User: The target is an esterase from Pseudomonadota, with this sequence: MKRAFIIHGYGATPEDHWFSWLAQQLQAAGVATAIPALPDPEQPDFDRWQAALATHLGTPDAQTFYVAHSLGTISLLHFLSAARPAQIGGIFLVSGFDGRLPALPVIGDFNVDAYADRARIDHAALRAMTPQIHHVISDNDRVVAPERSLQLAERLGGTVHRVANGGHFLASDGFRTLPPLWQAMQEGGV

The starting design is a 64-residue minibinder: MTVAELYARGLSNEEVRAIIIERAADESGSPEELRRYRASARRHAGSFSAFLKDNPDLREYFKI

How does it sit on the target?

Model: All structures and outcomes here are computed rather than measured. Binder Y7, N13 and F48 gather around the target loop spanning I107 to D109, while binder A4 and E5 touch target L104 and R142, respectively. Binder L52 and R59 meet target E42, and binder K63 pairs with target D16. The binder's terminal I64 rests against target Y10, I107 and V143.

User: What does V3F do?

Model: V3, in the binder's first helix, has no lasting contact with the target. The candidate ranks about level with the starting design, which remains the baseline. F3 does reach target I107, but this extra hydrophobic contact apparently adds little.

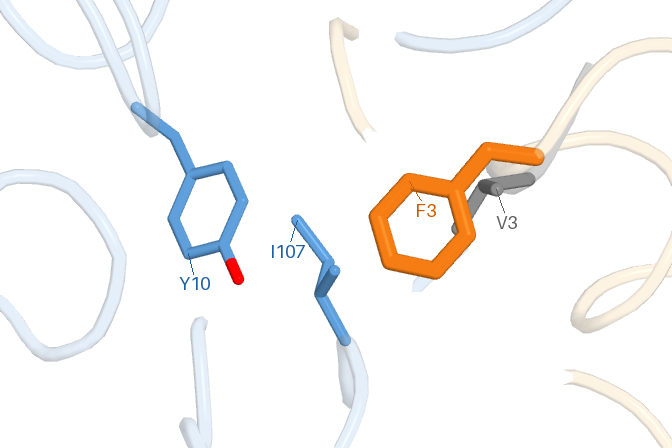
V3F near target Y10 and I107, with the old side chain gray, the new one orange and target residues blue. Dashes in these pictures mark polar contacts in a single prediction; only those that persist from model to model count as bonds in the text.

User: What about I64E?

Model: Besides its packing, binder I64 makes a backbone-to-backbone hydrogen bond with target Y10. The substitution is predicted to destabilize the complex, so I64 stays. No reliable binding pose emerges. A plausible reason is that a charged carboxylate is poorly suited to the largely nonpolar patch that isoleucine covers.

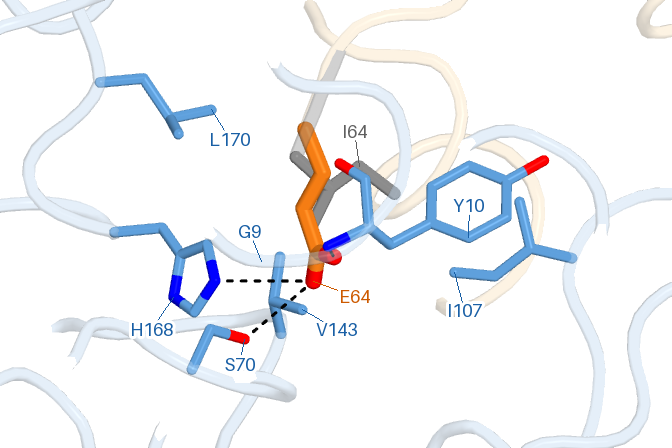
I64E with surrounding target residues, including Y10, I107 and V143.

User: And Y7R/N13S?

Model: Binder Y7 lies against target I107 and G108 and hydrogen-bonds to the G108 backbone. Binder N13, in helix 2, touches G108 too and hydrogen-bonds to target D109. This candidate ranks far lower and is dropped. Its placement on the target is uncertain. Both substitutions could loosen the hold on the same loop, but their effects cannot be separated here.

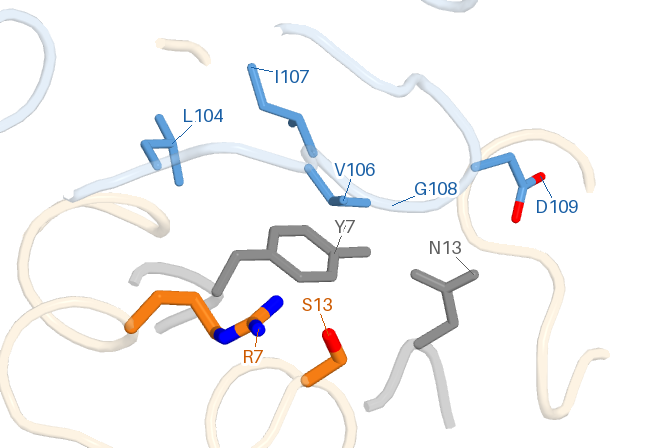
Y7R/N13S beside target L104, V106, I107, G108 and D109.

User: How does T2N/F62Y fare?

Model: T2, in the binder's opening loop, has no regular target partner, and F62, in helix 5, only grazes target Y10. The candidate is expected to be a much stronger binder and becomes the baseline. N2 now packs against target L170, while Y62 brushes target Y10 and G11. These modest changes do not fully explain so large a gain, and neither substitution can take the credit alone.

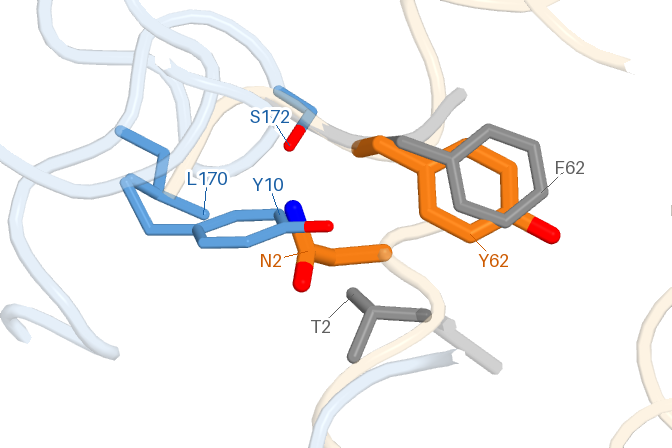
T2N/F62Y with target Y10, L170 and S172.

User: What happens with Y7W?

Model: Binder Y7, in helix 1, still covers target I107 and G108 and hydrogen-bonds to the latter's backbone. Tryptophan is predicted to be harmful and is not kept. W7 retains the packing but not that bond. New polar contacts appear elsewhere, including binder S47 to target D109, yet binder I64 loses its backbone bond to target Y10. The larger ring may shift how the whole binder sits.

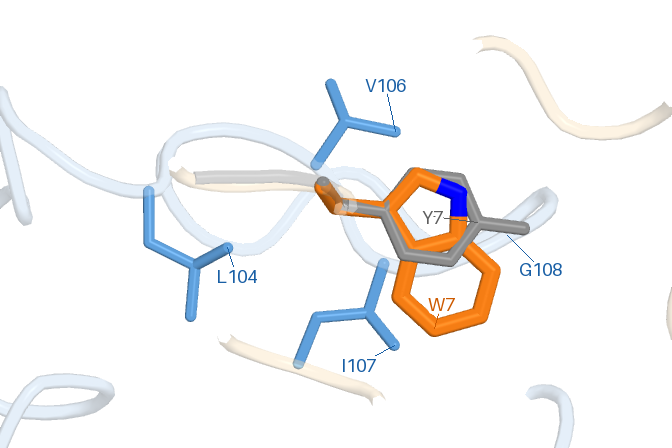
Y7W beside target L104, V106, I107 and G108.

User: What about K63A?

Model: K63, in the binder's tail, touches target D16 and forms a salt bridge with it. Alanine is predicted to stabilize the complex, and K63A joins the baseline. A63 settles against target A12. Elsewhere, binder S49 meets target E42, binder K53 pairs with target D40, and binder R59 reaches target T13. A small side chain probably allows a closer fit, worth more than the lost salt bridge.

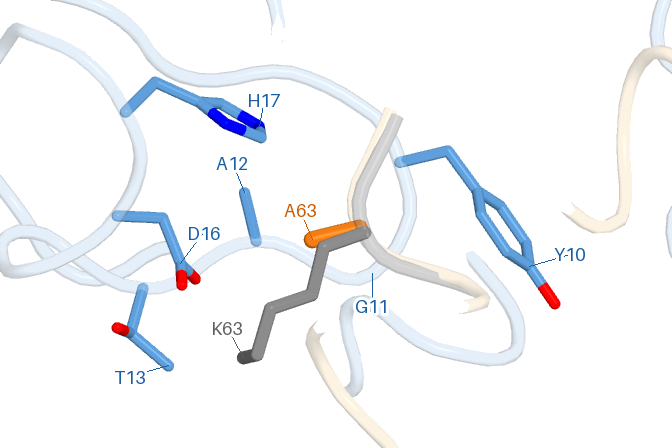
K63A with nearby target residues, including A12, T13 and D16.

User: What does Y62F/I64Y do?

Model: In this baseline, binder Y62 contacts target G11 and E42, while binder I64 packs against target Y10 and I107. The pair is predicted to destabilize the complex greatly, so neither is adopted. F62 only skims target Y10 and G11, although Y64 keeps the backbone bond and packing and adds target V143. Losing the hydroxyl at 62, adding bulk at 64, or both could be responsible.

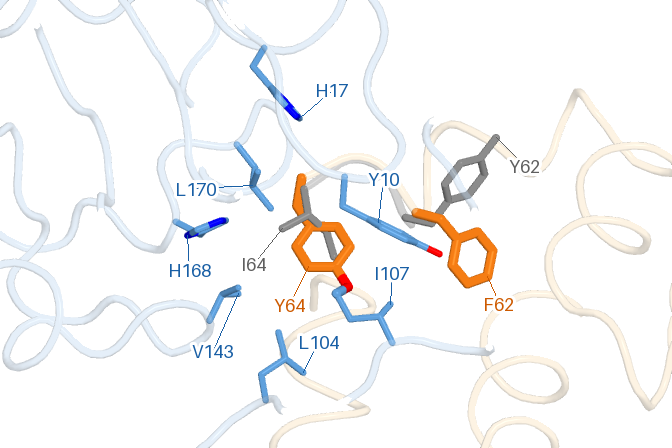
Y62F/I64Y among target residues including Y10, I107 and V143.

User: And Y7R by itself?

Model: It replaces the ring that lies on target I107 and G108, along with its hydrogen bond to the target backbone. A much weaker binder is expected, and the baseline is unchanged. The candidate cannot be placed with confidence. Arginine thus does harm without N13S, perhaps because a flexible, charged chain cannot reproduce the ring's flat packing surface.

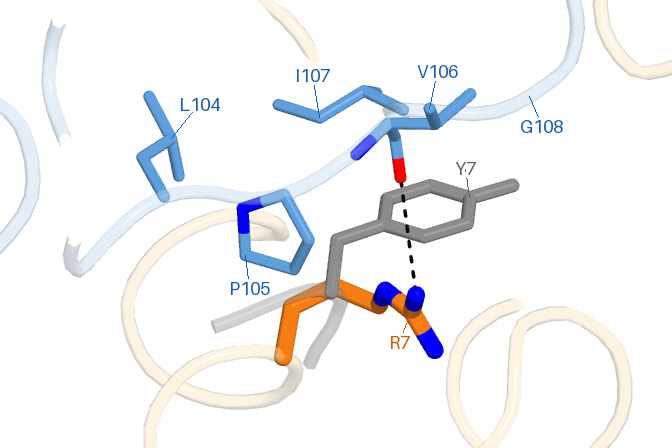
Y7R along the target loop from L104 to G108.

User: How about L52H?

Model: L52, in binder helix 4, leans on target E42. With histidine the design ranks far lower, so leucine stays. H52 holds no persistent target contact, and a new salt bridge between binder R59 and target D16 does not compensate. Leucine may fit the nonpolar stem of the glutamate better than a rigid, polar ring does.

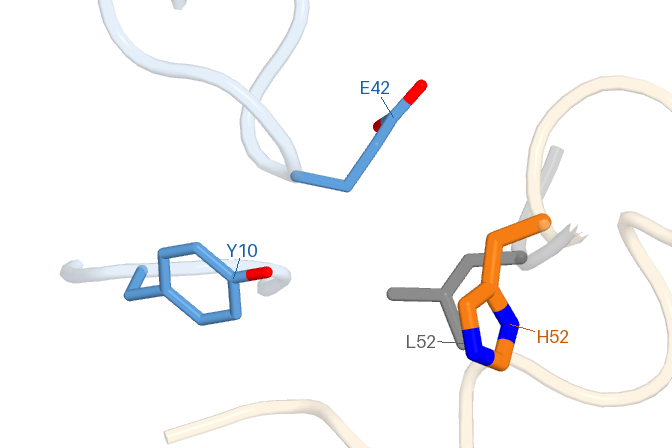
L52H with target Y10 and E42.

User: What happens with R59Y?

Model: R59, in binder helix 5, forms a salt bridge with target E42, hydrogen-bonds to the target G11 backbone, and touches target T13 and D16. The substitution is predicted to be very harmful and is discarded. Y59 merely packs against E42. Binder S49 gains a hydrogen bond to that residue, but binder Y62 loses its packing on G11 and E42. Arginine's charge and reach seem to organize this acidic part of the interface.

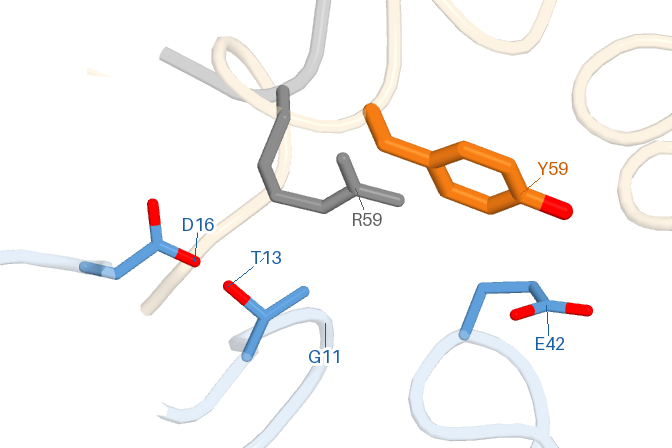
R59Y with target G11, T13, D16 and E42.

User: And R59Q/A63S?

Model: Binder R59 spans target G11, T13, D16 and E42, and binder A63 touches target A12. The candidate ranks lower, leaving the baseline in place. Q59 keeps only packing against E42, whereas S63 keeps A12 and adds hydrogen bonds to target D16 and H17. The salt bridge from binder K53 to target D40 also disappears. Losing arginine may outweigh serine's new bonds, though neither substitution is isolated.

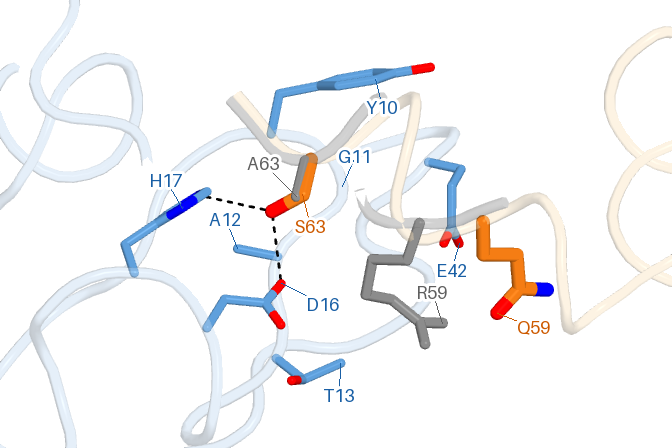
R59Q/A63S with target residues including A12, D16, H17 and E42.

User: What does A4S do?

Model: A4, in binder helix 1, sits against target L104 and V143. Serine is predicted to destabilize the complex substantially, so alanine is retained. S4 touches only V143, and farther away binder Y62 loses its packing against target G11 and E42. The likely difficulty is that a hydroxyl gives up water on entering this hydrophobic patch and finds no partner there.

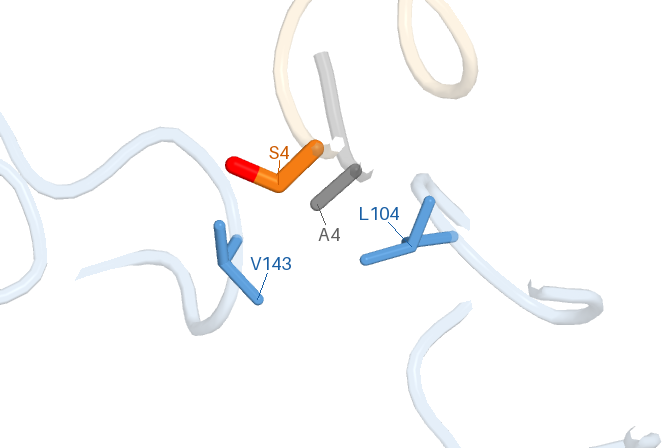
A4S beside target L104 and V143.

User: How does L52M/K53R fare?

Model: Both of these helix 4 residues touch target E42, and K53 also forms a salt bridge with target D40. The candidate is expected to be a weaker binder and is set aside. M52 still meets E42, but R53 has no steady partner on the target. Preserving charge evidently need not preserve a salt bridge. That loss may explain the result, although methionine could contribute.

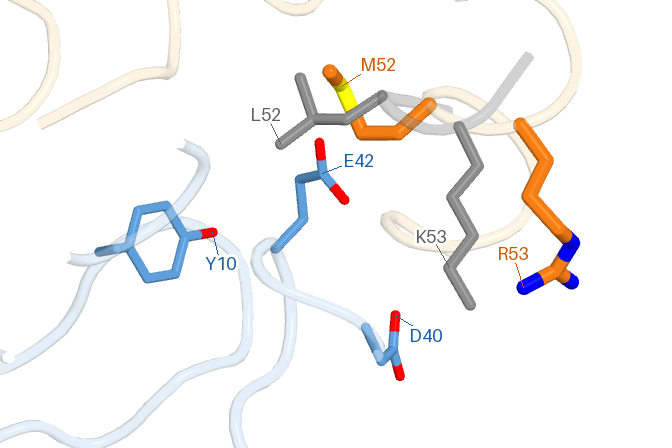
L52M/K53R with target Y10, D40 and E42.

User: What about A63T?

Model: Binder A63 rests against target A12. Threonine ranks far lower, and alanine stays. T63 itself touches more of the target, covering G11, A12, D16 and H17 and hydrogen-bonding to the G11 backbone. However, binder S49 loses target E42, and binder R59 loses target T13 and D16. The branched side chain may wedge its neighbors out of position.

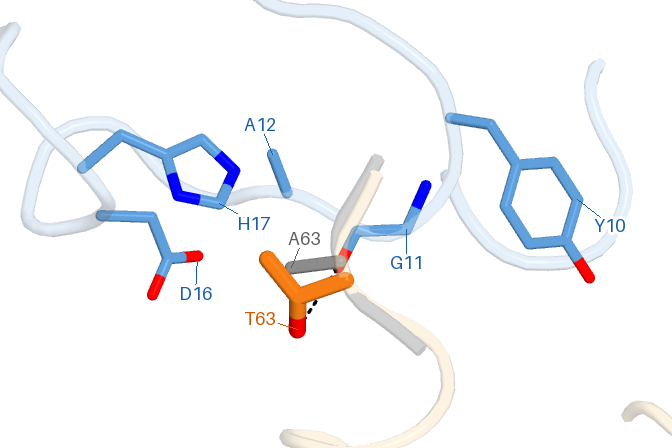
A63T with target Y10, G11, A12, D16 and H17.

User: And Y62N?

Model: Binder Y62 lies against target G11 and E42. Asparagine is predicted to be harmful, so it is not carried forward. N62 instead touches and hydrogen-bonds to target Y10, while binder I64 loses target I107 and helix 1 picks up some packing. The shorter side chain probably cannot span the space that tyrosine fills.

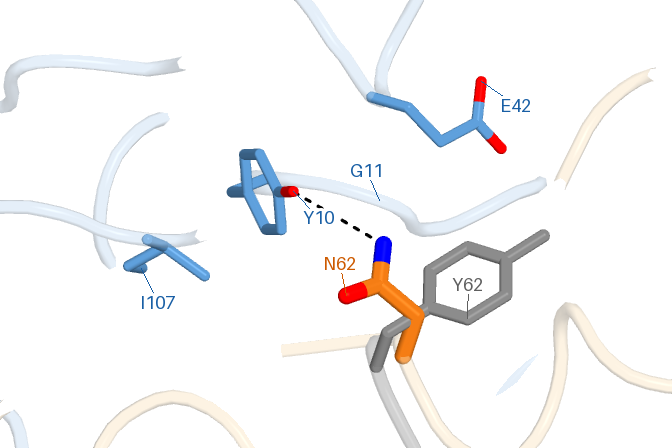
Y62N with target Y10, G11, E42 and I107.

User: What happens with S47K?

Model: S47, in the binder loop before helix 4, makes only glancing contact with target D109. This candidate is expected to be a far weaker binder, and the baseline holds. There is no dependable pose to explain why. Lysine near an aspartate looks attractive by charge, but the position may have room only for something short.

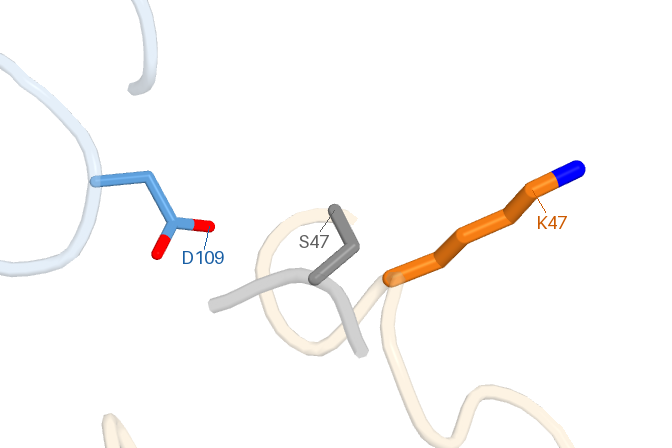
S47K near target D109, with the variant laid onto the earlier design's pose.

User: How about Y7F/Y62R?

Model: Binder Y7 packs against target I107 and G108, bonding to the G108 backbone, and binder Y62 contacts target G11 and E42. Together the substitutions are predicted to be strongly harmful, and the candidate is dropped. F7 keeps the packing without the hydrogen bond, while R62 forms a salt bridge with E42 but leaves G11. Binder I64 loses target I107, and binder R9 comes near the like-charged target R142. These shifts may outweigh the new salt bridge, but this pair alone cannot assign blame.

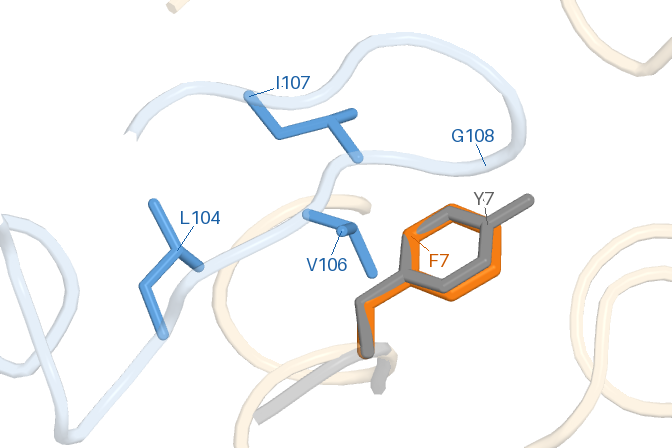
The Y7F substitution of this pair, with target L104, V106, I107 and G108.

User: And Y7F by itself?

Model: This removes the hydroxyl from binder Y7, the residue that covers target I107 and G108 and hydrogen-bonds to G108. The substitution is predicted to be helpful and enters the baseline. F7 preserves the packing, and binder A8 gains contact with target L104. The ring's fit therefore seems to matter more than the hydrogen bond. The comparison also points to Y62R as the damaging part of the previous pair.

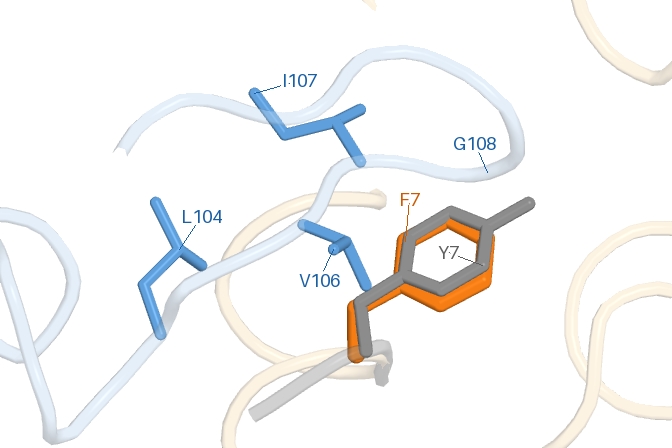
Y7F alone, with target L104, V106, I107 and G108.

User: Which design comes out best overall?

Model: It carries T2N/Y7F/F62Y/K63A, with this sequence: MNVAELFARGLSNEEVRAIIIERAADESGSPEELRRYRASARRHAGSFSAFLKDNPDLREYYAI

It ranks far higher than the starting design, and its interface is predicted with confidence.

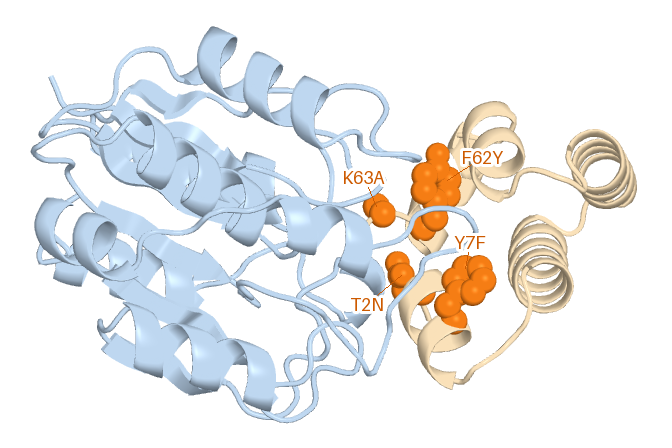
The whole final complex, with the target pale blue, the binder pale orange and side chains that differ from the start as orange spheres.

User: What does this target want from a binder?

Model: On the target's hydrophobic side, the predictions favor nonpolar side chains of the right size: binder F7 on I107 and G108, binder A4 against V143, and binder I64 on Y10 and I107, with its backbone bonded to Y10. Tryptophan or arginine at 7, serine at 4 and glutamate at 64 are disfavored.

On the acidic side, they favor binder R59 linking target E42 to the target G11 backbone, with binder L52 and Y62 packed against E42 and probably binder K53 paired with target D40. Histidine at 52, tyrosine at 59, and asparagine or arginine at 62 are best avoided. Binder N2 touches target L170, though its separate value is unknown.

Small residues are preferred at binder 63, where alanine outranks both lysine and threonine, and at binder 47, where serine outranks lysine and joins binder F48 and S49 in hydrogen-bonding to target D109. Across the interface, the predictions favor preserving the fit of neighboring residues over adding a local hydrogen bond or salt bridge at their expense.